A minibinder on the surface of a RanBD1 domain

The surface covered by this binder was formed by several β-strands and their neighbouring loops in a RanBD1 domain-containing protein from Agaricomycetes. It presented aliphatic and aromatic side chains, interspersed with polar groups. All structures and effects on binding described here were predicted by computation, and none was measured in a laboratory.

Target sequence: MRVKKRQINPAYKVDTTTVVLTGEEDEETIHQVLGKLYVLLLPQNKWTERGTGQLRLNVRRFGGGGARLLMRKEAVLTVILDVTLFPGMKCFLAQDPRYIRFNAIEEGVTIHYSLRW

Starting binder, 92 residues: QKKKKKKKKKKKKKKKKSETEELLEFLMEFLREFLKNGNEPKSFKELFKEFMKKYKKKYPKMGPGELSGMFLLLLVIYFVHYRRRRARRAKQ

Computed backbone of the complex, before any changes:
């Protein structure tokens, strides 16, 4: 009889690979702010709302402390912002201090973002 | 309408520091003082505590959302500026 095999605890065998990977597993969120994200659409030069959610400043746990701004839309958690911080990045307050503006460079193109809290 | 636009342009041209310029200068000064002598924060929680103390002392009427947003801006400045200093140190 193979009775000794009854010691298997199936709950222990929950496969961690079925956990949804967010891409933040090797990062620490050091600060987050609830806000509404806007992006400047060209050529119309029009600020367009992209979504509301928590904007996180994430720092890599290993590998020299690289940092990025990551934001997911509330409820659905779709990524609406993913910007690595880089030397020379512009980040400043708008005339209305409830807005922070910052830029990213993607494929040689500057993209302007605004966050309202 | 047109007078407002004209006054706005002239105000921007001849005016002293705006509220947002003053806030940015405060953030830059805070970081400069906190990071004096090449120091790095021991933890970001410590950085936040010190920032909150000085920020509330200077701007007591600002609410917690504004504090949180200002700290986000502070951190972005820190990482953008500090990365350049770290790269220079690694070369030495």
């Amino acid at each position: 009889m193979r009775v000794k095999k009854r010691q298997i605890n199936p709950a222990y065998k929950v496969d961690t690979t079925t956990v949804v990977l967010t891409g933040e597993e090797d990062e620490e969120t050091i600060h987050q702010v609830l806000g509404k994200l806007y992006v400047l659409l060209l050529p119309q030069n029009k600020w367009t709302e992209r979504g509301t959610g928590q904007l996180r400043l994430n720092v890599r746990r290993f590998g020299g402390g690289g940092a990025r701004l990551l934001m997911r839309k509330e409820a659905v958690l779709t990524v609406i912002l993913d910007v690595t911080l880089f030397p020379g990045m512009k980040c400043f307050l708008a005339q209305d201090p409830r807005y922070i503006r910052f830029n990213a460079i993607e494929e040689g193109v500057t993209i302007h973002y605004s966050l309202r809290w | 309408q047109k007078k407002k636009k004209k006054k706005k342009k002239k105000k921007k041209k001849k005016k002293k520091k705006s509220e947002t310029e003053e806030l940015l200068e405060f953030l830059m000064e805070f970081l400069r003082e906190f990071l004096k002598n090449g120091n790095e924060p021991k933890s970001f929680k410590e950085l936040f505590k010190e920032f909150m103390k000085k920020y509330k002392k200077k701007y007591p009427k600002m609410g917690p959302g504004e504090l949180s947003g200002m700290f986000l801006l502070l951190l972005v400045i820190y990482f953008v500026h500090y990365r350049r200093r770290r790269a220079r140190r690694a070369k030495q």

The binder's fourth helix lay across the strands, reaching from target H31 and W117 toward target L85 and P87. Its second helix met the target between L93 and P97, and F44 of its third helix rested against target I30. Each trial altered the running best, initially the starting binder, and was compared with it.

In trial 1, G69→M + L75→Y was predicted to impair binding severely. Both positions lay in the fourth helix, where G69 had grazed target V33, I100 and W117, and L75 had nestled against target I30, H31 and L57. The variant could not be placed reliably on the target. Both changes added bulk, so crowding was plausible, but neither could be blamed individually.

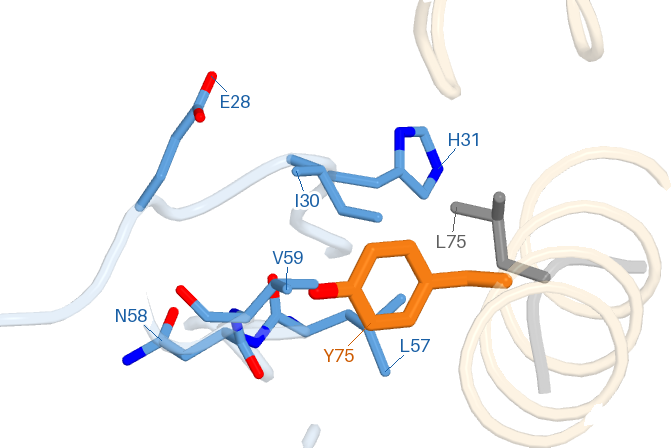
L75→Y, with the variant overlaid on the earlier pose, showing the old side chain in gray, the new in orange and target residues including I30, H31 and L57 in blue. Dashes in these pictures mark polar contacts in a single prediction; some don't hold up in repeat predictions, and the text doesn't count them.

Trial 2, T20→S, was favored by the calculation. In the second helix, threonine had leaned on target L93, Q95 and P97. Serine kept the L93 contact and formed hydrogen bonds to the target backbone at A94 and Q95, while binder E19 came against target P97. Removing the methyl group probably let the hydroxyl approach the loop at a better angle. This design became the running best.

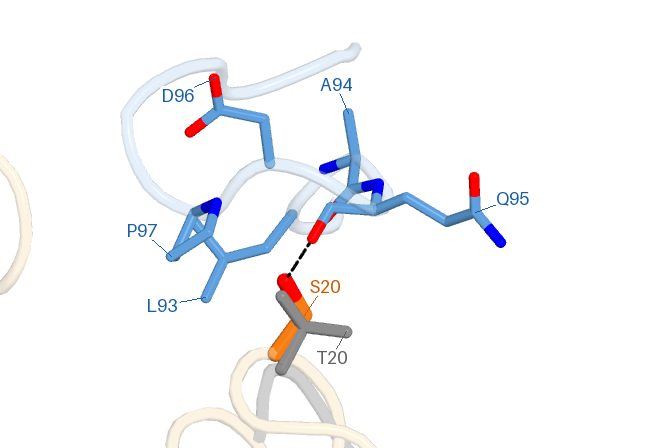
T20→S beside target L93, A94, Q95 and P97.

Trial 3 combined L24→M + G65→E and was predicted to improve binding. In the second helix, L24 had only brushed target L93, whereas the longer, more flexible methionine lay against both F92 and L93. Binder position 65, in the fourth helix, remained at the fringe of target W117. Elsewhere, binder L73 gained target F92 and binder V76 gained target L85, while binder L23 lost target P97. The contacts suggested methionine as the likelier contributor, although the changes were never separated. Both were carried forward alongside S20.

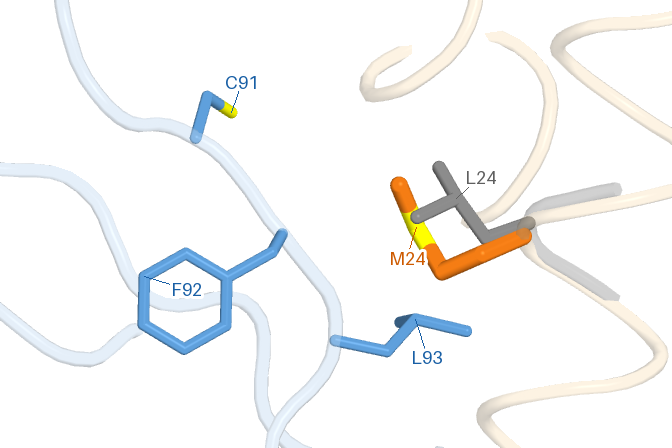
L24→M beside target C91, F92 and L93.

The calculation strongly disfavored trial 4, E66→F + F71→Y. In the fourth helix, E66 had rested on target W117, but phenylalanine only skimmed that residue and P97. Tyrosine preserved the contact of position 71 with target H31. Binder F44 lost target I30, and binder V80 exchanged target P87 for L85. These distant effects suggested a subtly disturbed fit, which this trial could not assign to either change.

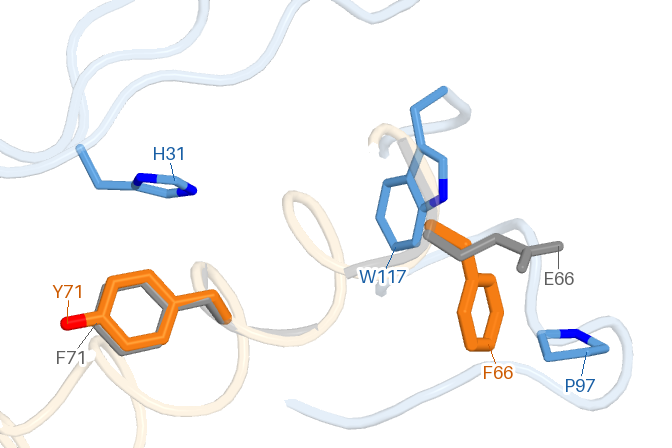
E66→F + F71→Y with target H31, P97 and W117.

Trial 5, Q1→M, left predicted binding essentially unchanged. Neither residue at the binder's amino terminus made a lasting contact with the target, so the added nonpolar surface had no evident partner. Binder L73 lost its contact with target F92, for no clear reason. The change was not kept.

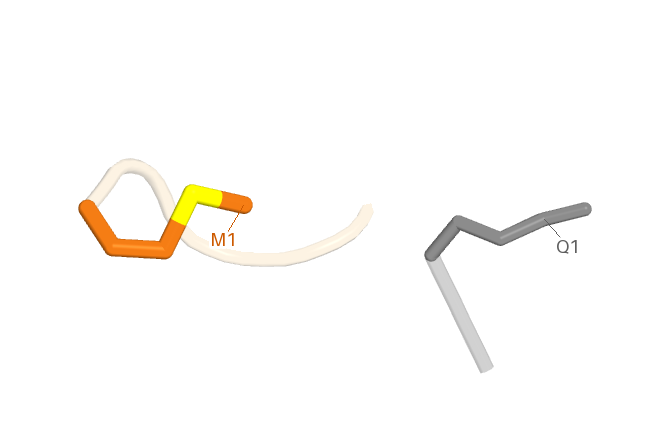
Q1→M, with the old binder overlaid on the new pose and no target residue near enough to draw.

In trial 6, L73→W + R88→Q was predicted to impair binding. From the fourth helix, L73 had fitted among target C91, F92, L93 and I100; tryptophan retained only L93 and I100. Binder L23 and M70 also lost target L93, and binder M24 lost target F92, although some contacts formed elsewhere. Binder position 88, in a loop, stayed clear of the target. The likelier cause was therefore the large indole ring, which may have displaced its neighbours.

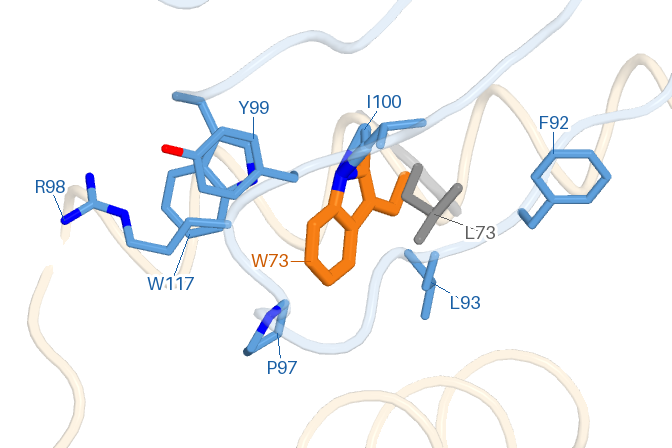
L73→W near target F92, L93, I100 and W117.

Trial 7 made E66→F alone, and the calculation disfavored it. Where glutamate had met target W117, the ring now lay against target P97, R98 and W117, while binder V80 lost target P87. The contacts did not readily explain the result, though an acidic residue may have suited the vicinity of target R98 better. Wider local contact did not guarantee a better prediction.

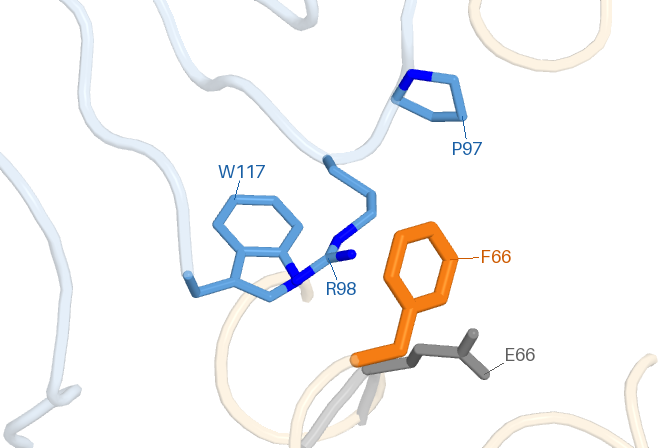
E66→F beside target P97, R98 and W117.

Trial 8, L73→P + F79→S, was predicted to impair binding greatly. Farther along the fourth helix than L73, F79 had covered a nonpolar patch made of target I30, L57, V59, A67 and L85. The variant had no dependable bound arrangement. Serine was probably too small and polar for that patch, and proline, which lacks a backbone amide hydrogen, could have distorted the helix over target C91 and L93. Either might have sufficed.

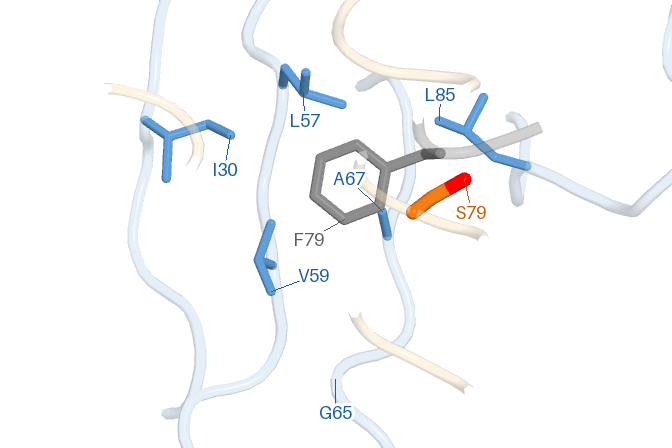
F79→S, with the variant overlaid on the earlier pose, among target I30, L57, V59, A67 and L85.

The calculation was indifferent to F79→I in trial 9. Isoleucine held on to target L57, A67 and L85 but no longer reached I30 or V59. Binder L72 gained target L57, and binder V80 moved from target P87 to L85. The patch apparently accepted a smaller hydrophobic side chain in place of an aromatic ring. The running best retained F79.

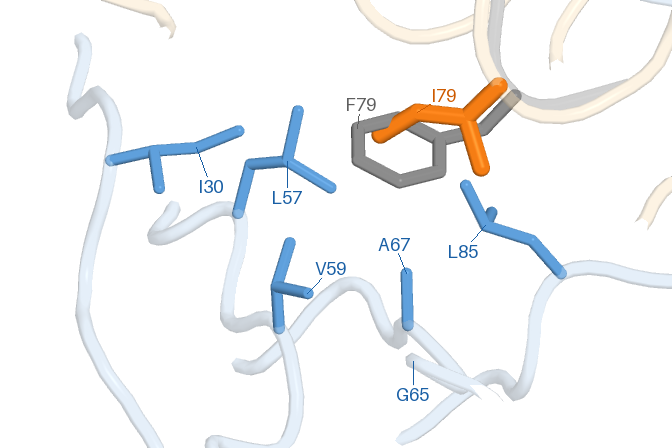
F79→I among target I30, L57, V59, A67 and L85.

Trial 10, K16→L, made no appreciable difference to predicted binding. This loop position, ahead of the second helix, had no persistent target contact as either lysine or leucine. Exchanging a charge for a hydrocarbon side chain left the interface as it was, and the change was not carried forward.

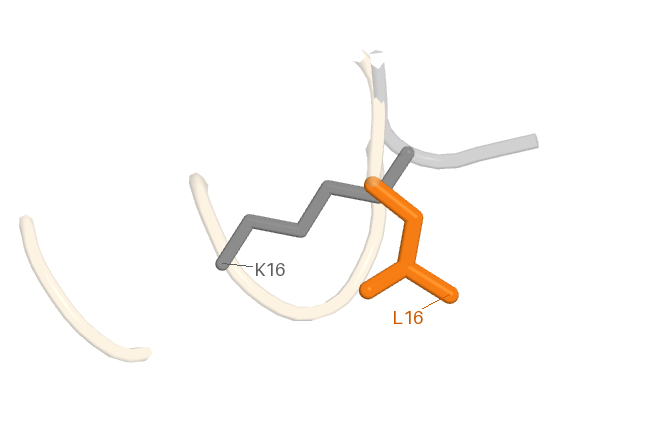
K16→L, with no target residue close enough to show.

In trial 11, G69→F + M70→L was neither favored nor disfavored. Where glycine had scarcely reached the target, phenylalanine spread over target R98, Y99, I100, L115, R116 and W117. Next to it, leucine kept methionine's contact with target L93 but gave up W117, and binder V80 lost target P87. The gains may have been offset by those losses or by the cost of accommodating the ring. The running best stood.

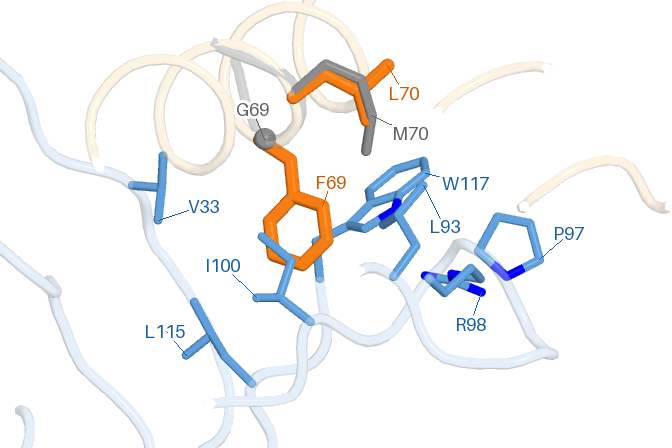
G69→F + M70→L near target L93, R98, I100, L115 and W117.

Trial 12 paired E66→F + V80→H and was strongly disfavored. In the fourth helix, V80 had sat against the target loop at P87, G88 and M89; histidine instead made a hydrogen bond to the G88 backbone. Binder F66 met target P97 in place of W117. The binder shifted, and its K45 gained a salt bridge to target E28, but its S68 lost a backbone hydrogen bond to target H31, and its L23 and M24 parted from target L93 and F92, respectively. Since E66→F alone had cost less, histidine probably added to the damage, its polar bond being a poor substitute for valine's fit.

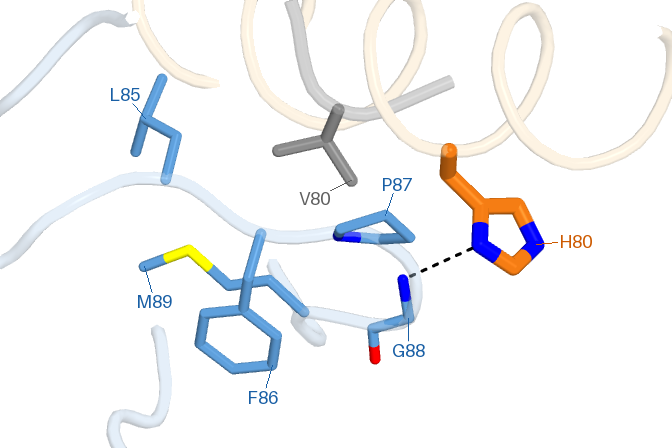
V80→H beside target L85, P87, G88 and M89.

G69→F alone, in trial 13, was predicted to impair binding severely. The ring now faced target H31, V33 and I100, a different orientation from that in trial 11. The binder moved on the surface, its L73 losing target F92 and its V80 losing target P87. Because the two variants differed only at binder position 70, tolerance of the ring depended on that neighbour. Leucine may have opened a space near target W117 that methionine otherwise occupied.

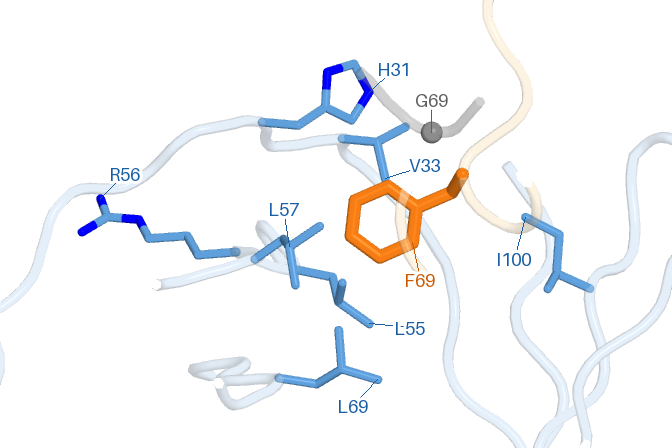
G69→F, with the old binder overlaid on the new pose, near target H31, V33, L55 and I100.

The calculation heavily disfavored L73→E in trial 14. Glutamate still touched target C91 and F92 and made a hydrogen bond to the L93 backbone, but it lacked leucine's nonpolar contacts with L93 and I100. Binder V76 lost target L85, while binder L72 gained target L57. Burying a carboxylate strips it of water, and the new hydrogen bond probably could not repay that cost in such hydrophobic surroundings.

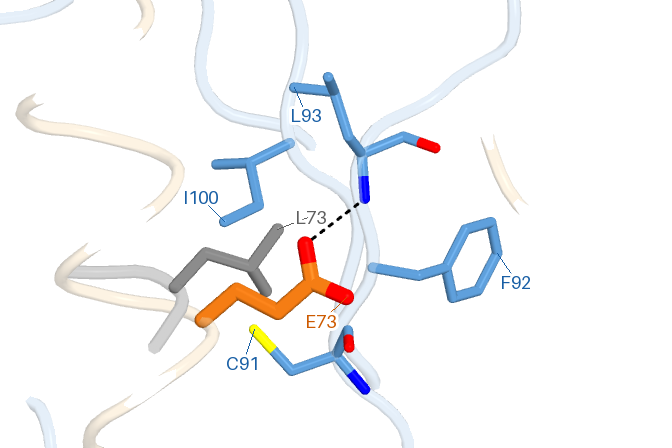
L73→E among target C91, F92, L93 and I100.

Trial 15, V76→I + V80→I, left predicted binding about level. Each change added a carbon to a fourth-helix side chain. I76 kept target L69 and C91 but lost L85, and I80 kept target M89 but lost P87 and G88. Binder L73 also drew away from target C91 and F92. Slightly larger aliphatic residues thus seemed acceptable without improving the fit, and both valines stayed.

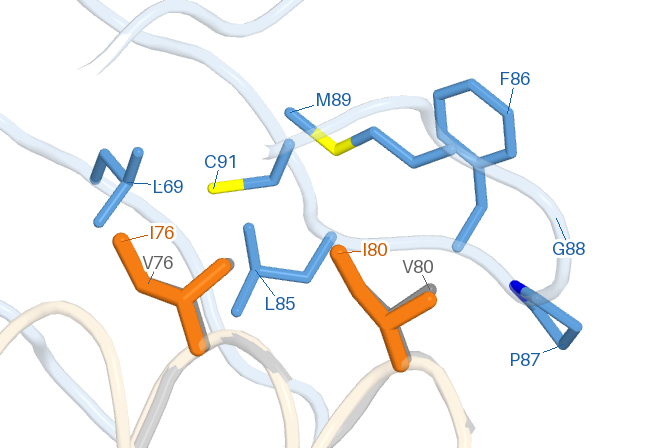
V76→I + V80→I near target L69, L85, P87, M89 and C91.

In trial 16, S68→A + F79→S was predicted to impair binding greatly. In the fourth helix, S68 had made hydrogen bonds with target H31, including one through the backbone. Alanine removed its hydroxyl, while serine at binder position 79 removed the ring that had covered target L57 and its neighbours. No trustworthy placement emerged. F79→S had also been present in trial 8, which cast suspicion on it, but it was never tested alone.

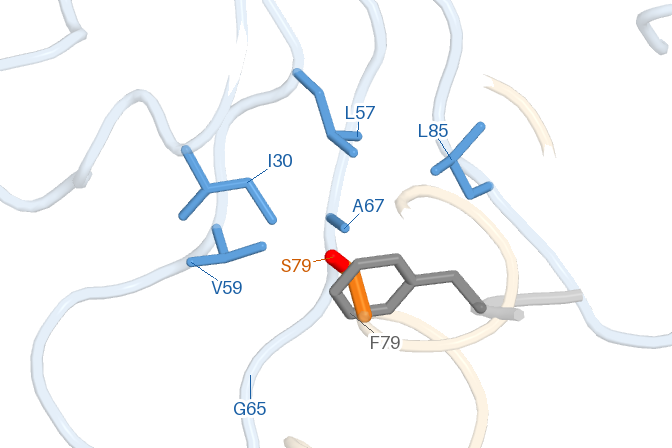
F79→S with target I30, L57, V59, A67 and L85.

Trial 17, L23→I + L73→D, was strongly disfavored by the calculation. Both leucines had touched target L93, one from the second helix and one from the fourth, and the variant's position on the target was left uncertain. Given the result with glutamate, a carboxylate at binder position 73 was the probable cause. A contribution from the β-branched isoleucine could not be excluded.

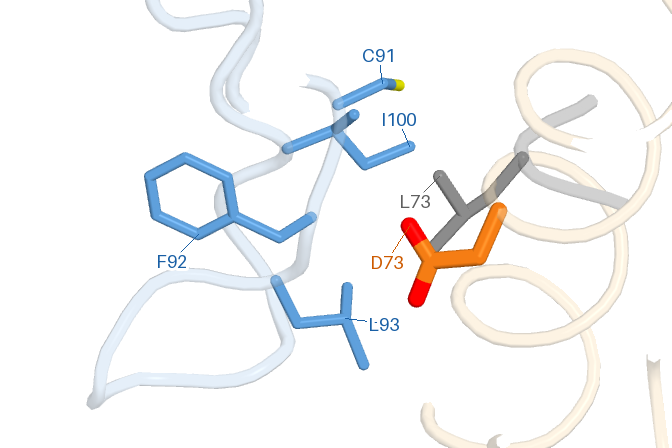
L73→D, with the variant overlaid on the earlier pose, among target C91, F92, L93 and I100.

With V80→I in trial 18, predicted binding stayed much the same. Isoleucine again kept target M89 while relinquishing P87 and G88, and binder L73 lost target F92. This target loop appeared to tolerate either branched aliphatic side chain. The change was not adopted.

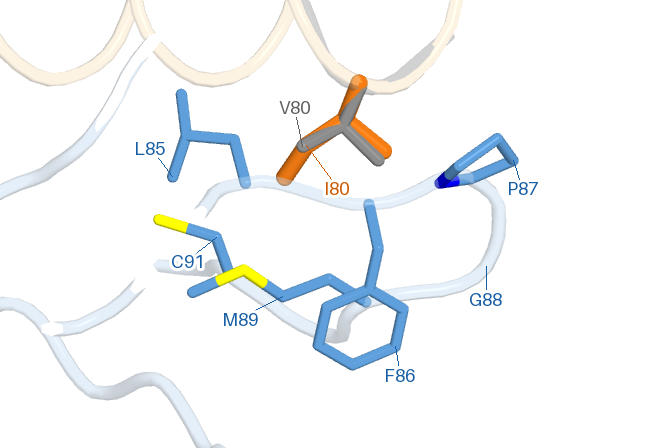
V80→I beside target P87, G88 and M89.

The best design overall was that of trial 3, carrying T20→S + L24→M + G65→E. It was predicted to bind far better than the starting binder, and its interface was modelled with confidence.

Final binder: QKKKKKKKKKKKKKKKKSESEELMEFLMEFLREFLKNGNEPKSFKELFKEFMKKYKKKYPKMGPEELSGMFLLLLVIYFVHYRRRRARRAKQ

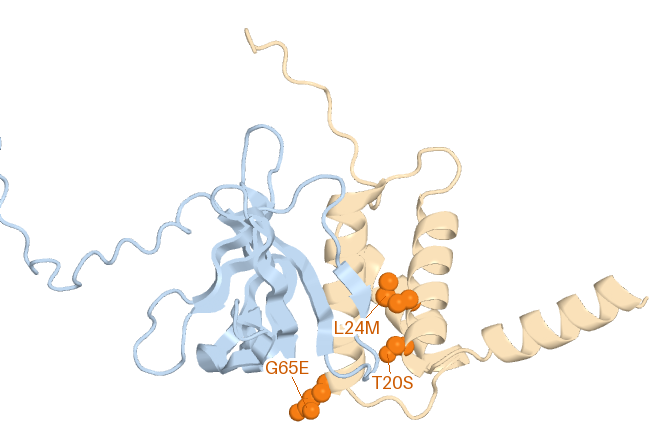
The whole final complex, with the target in pale blue, the binder in pale orange and the side chains from T20→S + L24→M + G65→E as orange spheres.

The predictions favored a binder that laid a hydrophobic helical face, formed by M70, L72, L73, L75, V76, F79 and V80, across the target's strands and adjoining loops. Leucine was the best residue tried at binder position 73, facing target C91, F92, L93 and I100. Binder position 79 accepted phenylalanine or isoleucine, and positions 76 and 80 accepted valine or isoleucine. Alongside this face, binder S68 and F71 engaged target H31, and glutamate was preferred to phenylalanine at binder position 66, near target W117. In the second helix, the predictions favored a small hydroxyl side chain at position 20, bonded to the target backbone at A94 and Q95, and methionine at position 24 against target F92 and L93, the latter tested only together with binder E65.

The changes to avoid in the binder were an acidic residue at position 73 and phenylalanine at 69 while M70 remained. Paired changes also cautioned, less directly, against tryptophan or proline at 73, serine at 79, histidine at 80, and added bulk at 69 and 75 together. Hydrophobic replacements away from the interface brought no predicted benefit.